The binding site on this thioredoxin fold domain-containing protein from Chitinophagaceae poses a problem of mixed chemistry. Leucine, isoleucine and phenylalanine lie among lysines and glutamates, so a binder must cover oily surface without stranding charges away from water. All structures and effects on binding described here come from a prediction model, and none was measured.

The target sequence is: MAAAKILKKPLMLDFTGINCVNCREFESKIWVNGEVMKRMKNDFVVASLFCDYDDEELPDTEKFYSDLLGAKVETVGDKNEHFQQKLIRASGQPNYVFINTDEKLLAPQGYGYDATKGPQDFIDNLEKVKAAFLK

The starting binder, a nanobody, is: DVQLVESGGGLVQPGGSLRLSCAASGDILDFILMGWYRQAPGKQRELVATILLVGLTLYADSVKGRFTISRDNAKNTVYLQMNSLRPEDTAVYYCNAIEDLTPDGGNPYWGQGTLVTVSS

Here is the predicted structure of the unmutated complex.
């Protein structure tokens, strides 16, 4: 029995940070490329999750100790970081994670910061994800 | 080991409302997502709504604006508020929960289902 797809576009989770130097560098080098921005805007549902957003505390009922982080989850930023670890078992931002609504990752690992790669490398990854989504 | 128990189904007239509940026996913060599916007789099961651990919600086009998924961590429960119900919403509604989205992750946990009938 197969579930019907809920989204017509893949979900792109942008694990990022307010004070994340590598995130700003990735955005300034990669996102500014028109072919990258066109694809992100048109082909994906993008949600940014700020892993250092500590200004907003979670309700007490949502606070817990995370074995994955080795620390208590107390803020929205902590929850986003915990979620990143739970999804891909990796820390550090930026990291782009792609999800199909049929409950599977569209790639086994996130796409992280790599100073040796440029816009075309990210475009190639986005096209690979789009192809996986359509299968 | 994890059990999901749906409740709140029933008979309702078109335009009416129902709230479904899905109580979990395990800590719902252990799941990367929880969701609601539905299956009408002779139809394939379809995803209705999903809530991710971080609180992001996703909806099928057919229910956007009418249904709301929510989570109460203190009660270990996920809800589906269904408004402006139509006969086409008639189905058995199932709750699911997933710990791991990787290809080698385990199968989703499923509830037993709760019947919603929308009829005059």
């Amino acid at each position: 029995m197969a579930a019907a797809k809920i989204l017509k576009k893949p979900l792109m989770l942008d694990f990022t940070g307010i004070n994340c130097v590598n995130c700003r560098e990735f955005e300034s080098k990669i996102w500014v490329n028109g072919e990258v921005m066109k694809r992100m805007k048109n082909d994906f549902v993008v949600a940014s999750l700020f892993c250092d957003y500590d200004d907003e505390e979670l309700p007490d009922t949502e606070k817990f100790y995370s074995d994955l982080l080795g620390a208590k989850v107390e803020t929205v930023g902590d929850k986003n970081e915990h979620f990143q670890q739970k999804l891909i078992r990796a820390s550090g931002q930026p990291n782009y994670v792609f999800i199909n609504t049929d409950e599977k990752l569209l790639a086994p690992q996130g796409y992280g910061y790599d100073a040796t790669k440029g816009p075309q490398d990210f475009i190639d990854n986005l096209e690979k994800v789009k192809a996986a989504f359509l299968k | 080991d994890v059990q999901l128990v749906e409740s709140g189904g029933g008979l309702v007239q078109p335009g009416g409302s129902l709230r479904l509940s899905c109580a979990a026996s395990g800590d719902i913060l252990d799941f990367i997502l929880m969701g609601w599916y539905r299956q009408a007789p002779g139809k394939q099961r379809e995803l209705v709504a999903t809530i991710l651990l971080v609180g992001l919600t996703l909806y099928a086009d057919s229910v956007k604006g009418r249904f709301t998924i929510s989570r109460d961590n203190a009660k270990n429960t996920v809800y589906l508020q269904m408004n402006s119900l139509r006969p086409e919403d008639t189905a058995v509604y199932y709750c699911n929960a997933i710990e791991d989205l990787t290809p080698d992750g385990g199968n989703p946990y499923w509830g037993q289902g709760t019947l919603v009938t929308v009829s005059s």

Numbering is sequential along each chain, without an antibody scheme. Every change is to the binder, and each variant is compared with the parent sequence, the best design up to that point.

## Variant 1: CDR1 and CDR3

Q: What do L29I, D30T and L101N do together?

A: They are predicted to be very harmful, and the binder cannot be placed reliably. In the parent, L29 touches target F64, and D30 makes a backbone hydrogen bond to target K86. L101 lies against target L87, I99, E103 and L105, a largely oily patch that probably suits asparagine poorly.

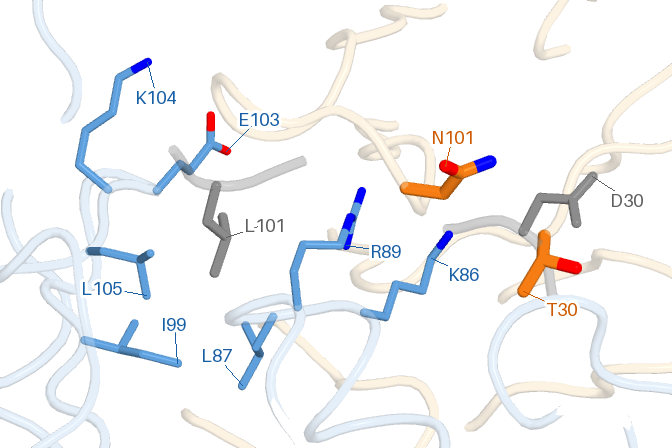
L101N and D30T overlaid on the parent's pose near target K86, L87, I99 and L105, with old side chains gray, new ones orange and target residues blue. Each close-up shows one of several predicted models, with close polar atoms joined by dashes; the description keeps to bonds found in a majority of the models.

## Variant 2: CDR2 leucines

Q: How does the binder fare with L53V, L56E and L58H?

A: The prediction is severe harm, with no dependable binding position. The original leucines cover nonpolar target residues: L53 meets F83, L56 meets L11 and A47, and L58 meets L7. Burying a glutamate there may be especially costly, though the changes are not tested separately.

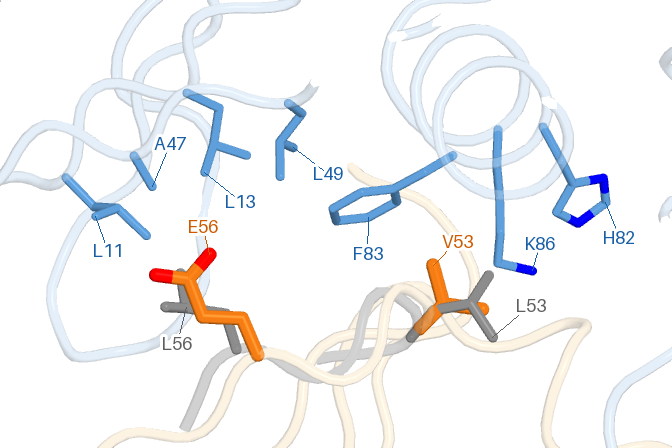
L53V and L56E near target L11, A47 and F83.

## Variant 3: Phenylalanines

Q: What follows from L29F and L56F?

A: This pair is predicted to be very harmful, leaving the docking uncertain. Both changes preserve hydrophobic character, at positions facing target F64 and target L11 and A47, respectively. The old contacts do not explain the result.

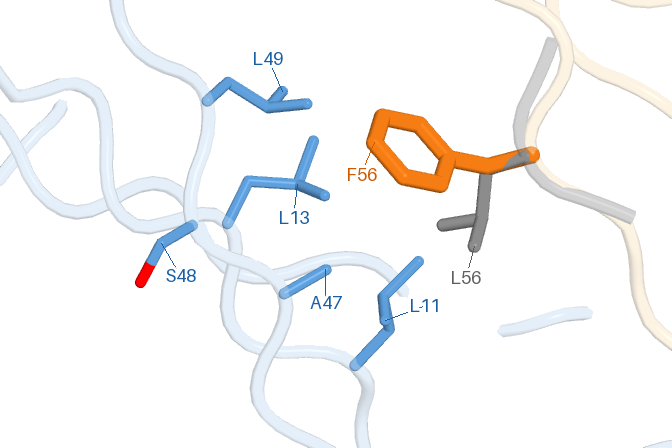
L56F superimposed on the parent's pose beside target L11, L13 and A47.

## Variant 4: CDR2 and CDR3

Q: What is the effect of L52I with P108G?

A: The modelled effect is plainly harmful, and no clear pose emerges. Binder L52 rests against target F83, while binder P108 has no lasting contact. Isoleucine's branching near the backbone could alter the fit, or glycine could loosen CDR3.

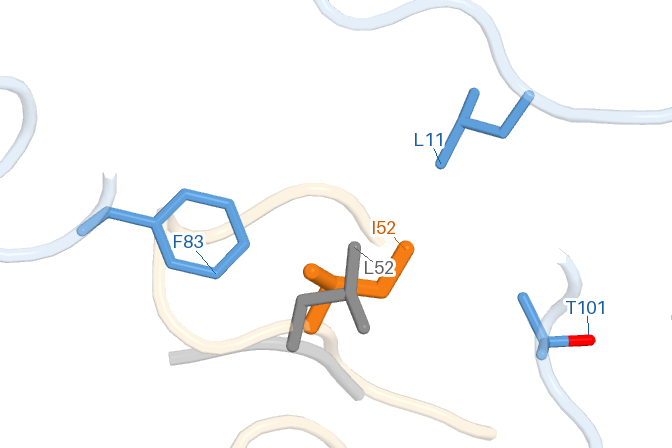
L52I near target L11, F83 and T101.

## Variant 5: Within CDR3

Q: What happens with L101T and P108F?

A: Together they are predicted to be highly harmful, and the binder's placement is unresolved. Threonine, like asparagine earlier, offers less hydrophobic surface to the patch around target L87, I99 and L105. Losing the binder's proline may also contribute.

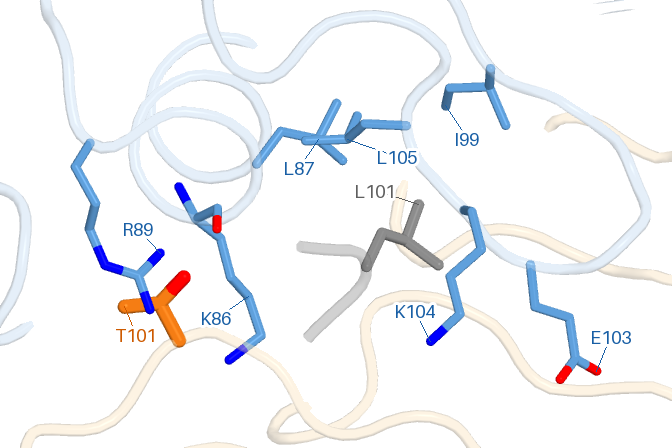
L101T overlaid on the parent's pose among target L87, I99, E103 and L105.

## Variant 6: Larger rings

Q: How do F31W and L56F compare with the parent?

A: They are predicted to be helpful, by a clear margin, and both carry forward. F56 keeps leucine's contacts with target L11 and A47 and also reaches V45. W31 makes no consistent contact, where F31 grazed target K86.

Elsewhere, binder D30 trades its backbone hydrogen bond for a salt bridge to target K86, and binder D100 pairs with that lysine too. Binder L53 meets target K79, while binder R71 is no longer near that like charge. Better charge pairing may explain part of the gain. Since L56F also appeared in variant 3, its accompanying change evidently matters.

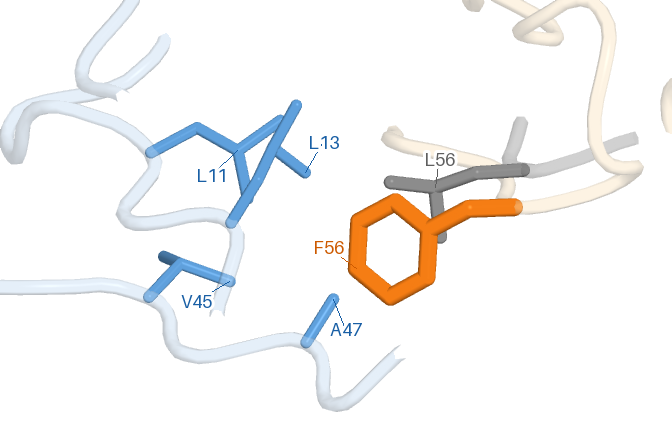
L56F beside target L11, L13, V45 and A47.

## Variant 7: Across the loops

Q: What comes of adding L29F, F56I and P103V?

A: The combination is predicted to be very helpful and becomes the parent sequence. Where binder P103 touched target P108, V103 also covers L105 and A107, plausibly a fuller hydrophobic fit. I56 meets target L49 instead of L11, V45 and A47. F29 has no regular partner, whereas L29 brushed target T61 and E62.

Binder D100 gains a salt bridge to target R89, and binder E99 a backbone hydrogen bond to target K86. These come alongside lost contacts between binder L53 and target K79, a lost hydrogen bond from binder N73 to target E62, and a like-charge approach of binder D72 to E62. No single change can claim the credit.

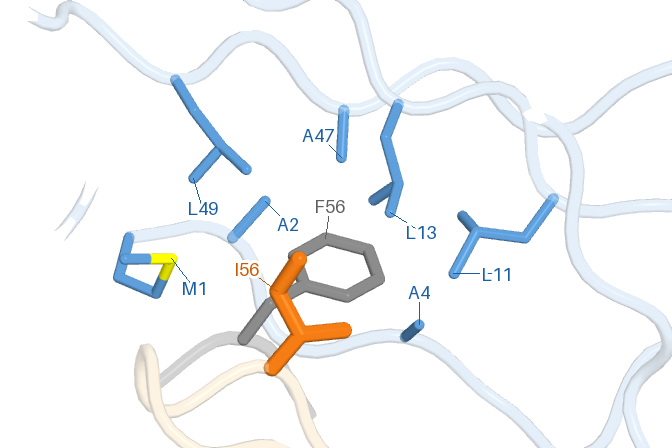
F56I near target L11, A47 and L49.

## Variant 8: CDR1 and CDR2

Q: What do L33N, T57L and Y59W bring?

A: The model predicts a very harmful effect and settles on no reliable complex. Binder L33 lies against target E103, Y59 only skims target I6, and T57 has no stable partner. Losing the leucine's nonpolar surface is one possible cause.

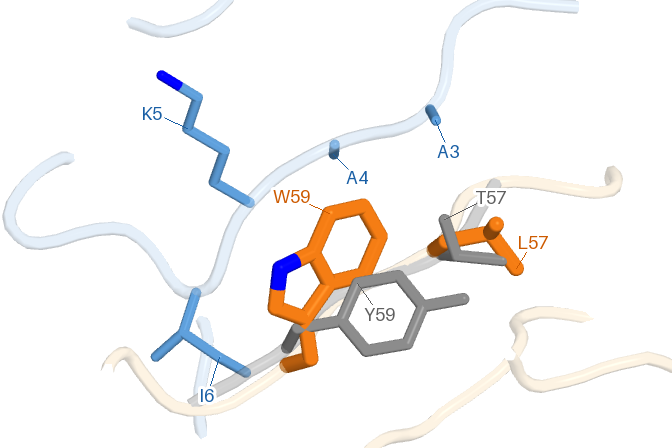
Y59W and T57L superimposed on the parent's pose near target A4, K5 and I6.

## Variant 9: Shifting polarity

Q: How does the parent respond to V54T, T102V and G106D?

A: These changes are predicted to be strongly harmful, with the pose left in doubt. V54T puts a hydroxyl where valine meets target L49, K79 and F83. G106D adds an acid near target E103, inviting repulsion. Binder T102 bonds to target L105 through the backbone, which valine could in principle also do.

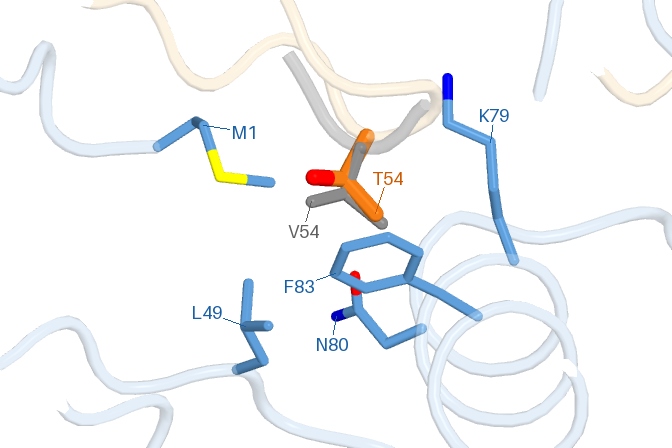
V54T overlaid on the parent's pose beside target L49, K79 and F83.

## Variant 10: Aspartates

Q: What results from L53D and E99D?

A: A very harmful outcome is predicted. D53 gains a backbone hydrogen bond to target K79 but still lies against F83, probably a poor setting for a carboxylate. D99 only grazes target K86, losing the hydrogen bond E99 made, and binder D100 loses its salt bridge to that lysine.

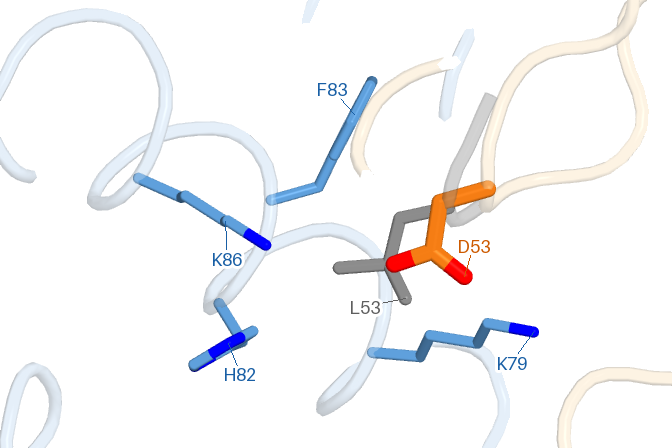
L53D near target K79, H82, F83 and K86.

## Variant 11: Side-chain size

Q: What happens when D30G joins L52F?

A: The pair is predicted to be very harmful, and no trustworthy arrangement is found. Glycine removes the side chain of D30, which hydrogen-bonds to target H82 and forms a salt bridge with K86. A ring replacing binder L52 might also crowd target F83.

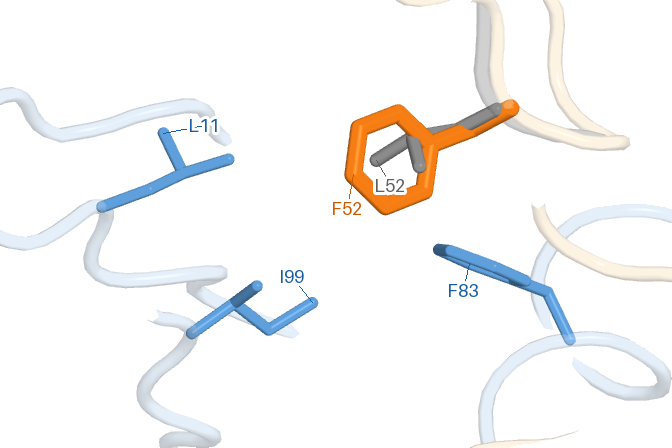
L52F superimposed on the parent's pose near target L11, F83 and I99.

## Variant 12: Proline and glutamate

Q: What is the verdict on W31P with D100E?

A: They are predicted to be harmful, plainly so. Neither W31 nor P31 holds a target contact. E100 keeps aspartate's salt bridge to target R89 but loses the one to K86, and binder D30's salt bridge and E99's hydrogen bond to K86 disappear too. New backbone bonds, from binder F29 to target K86 and binder G106 to target E103, apparently do not compensate. The longer acid or a reshaped CDR1 could be responsible.

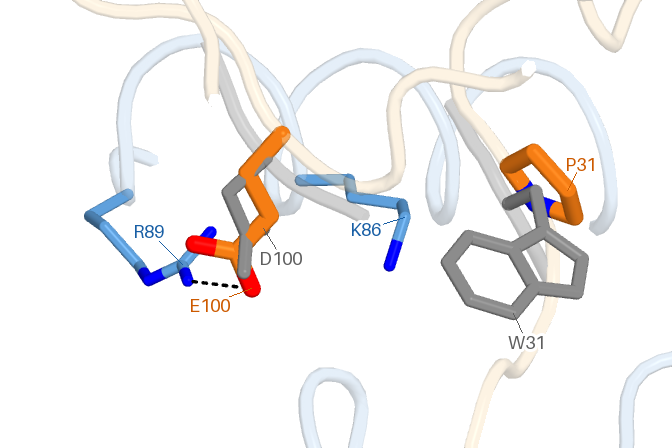
D100E and W31P with target K86 and R89.

## Variant 13: Lysine and smaller residues

Q: Where do I32K, Y59S and L101A lead?

A: The predicted effect is severely harmful, without a credible pose. Binder I32 nestles against target F83, K86 and L87, so lysine would bring positive charge to an oily spot beside another lysine. L101A trims a side chain touching target E103, while Y59S alters a marginal contact with target I6.

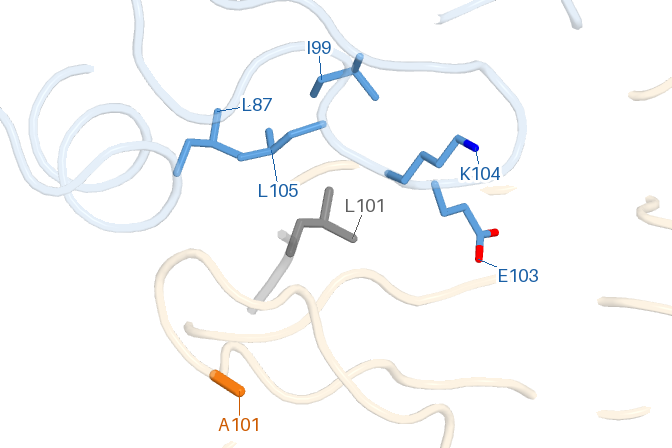
L101A overlaid on the parent's pose near target L87, E103 and L105.

## Variant 14: Replacing acids and a leucine

Q: How do D30P, L58M and E99L perform?

A: This variant is predicted to be very harmful, and its binding mode is undetermined. It removes acids that engage target K86, and proline may also distort CDR1. Methionine is a milder substitution for L58, which covers target I6 and L7, but its share is unknown.

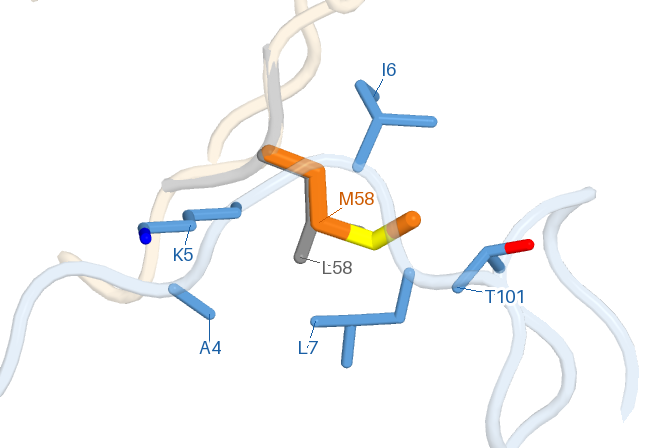
L58M superimposed on the parent's pose beside target I6 and L7.

## Variant 15: Added bulk

Q: What do L33R and G55L do?

A: The changes are predicted to be highly harmful, yielding no convincing placement. Arginine might seem a match for target E103, which L33 touches, but a charge pair needs suitable geometry. Binder G55 has no persistent contact, and leucine there may strain the CDR2 turn.

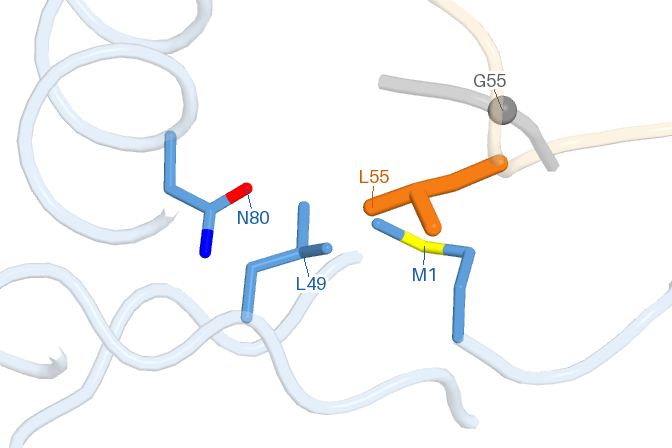
G55L overlaid on the parent's pose near target M1, L49 and N80.

## Variant 16: Aromatics in CDR2

Q: What is the effect of T57F and Y59F?

A: They are predicted to be harmless, performing about like the parent, which is retained. Position 57 still lacks a consistent partner, and F59 skims target I6 as tyrosine did. Both positions appear peripheral.

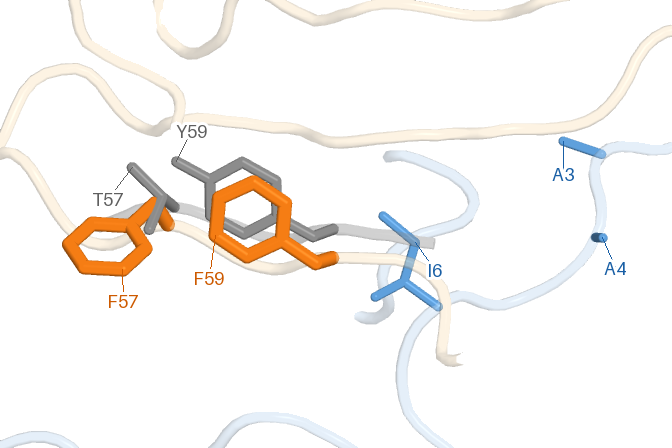
Y59F and T57F near target A3, A4 and I6.

## What the target wants

The best design is variant 7, which carries L29F, F31W, L56I and P103V and is predicted to bind far better than the start.

Its sequence is: DVQLVESGGGLVQPGGSLRLSCAASGDIFDWILMGWYRQAPGKQRELVATILLVGITLYADSVKGRFTISRDNAKNTVYLQMNSLRPEDTAVYYCNAIEDLTVDGGNPYWGQGTLVTVSS

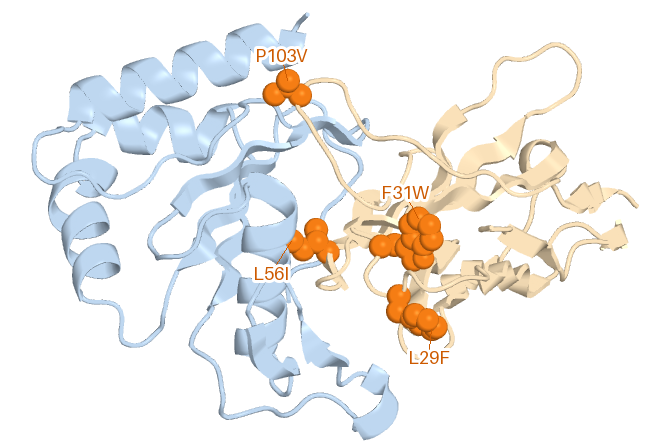
The whole final complex, with the target pale blue, the binder pale orange and side chains that differ from the start as orange spheres.

The predictions favor aliphatic side chains over the target's oily patches. Binder I32, L52, L53 and V54 surround target F83, binder V54 and I56 meet target L49, and binder L47 and L58 cover the stretch at target I6 and L7. In CDR3, V103 covers target L105, A107 and P108, next to the backbone bond from binder T102 to L105. Target E103 is flanked by binder L33, I98 and L101 and takes a hydrogen bond from framework Y37.

They also favor acids opposite the target's basic residues: binder D30 and D100 at K86, D100 at R89, and framework D61 at K8.

The predictions argue against putting polar or charged groups on the hydrophobic contacts, reshaping L52, and removing or resizing the acids around target K86. Because every variant combines changes, these preferences are inferences, and a substitution's modelled effect can depend on its company.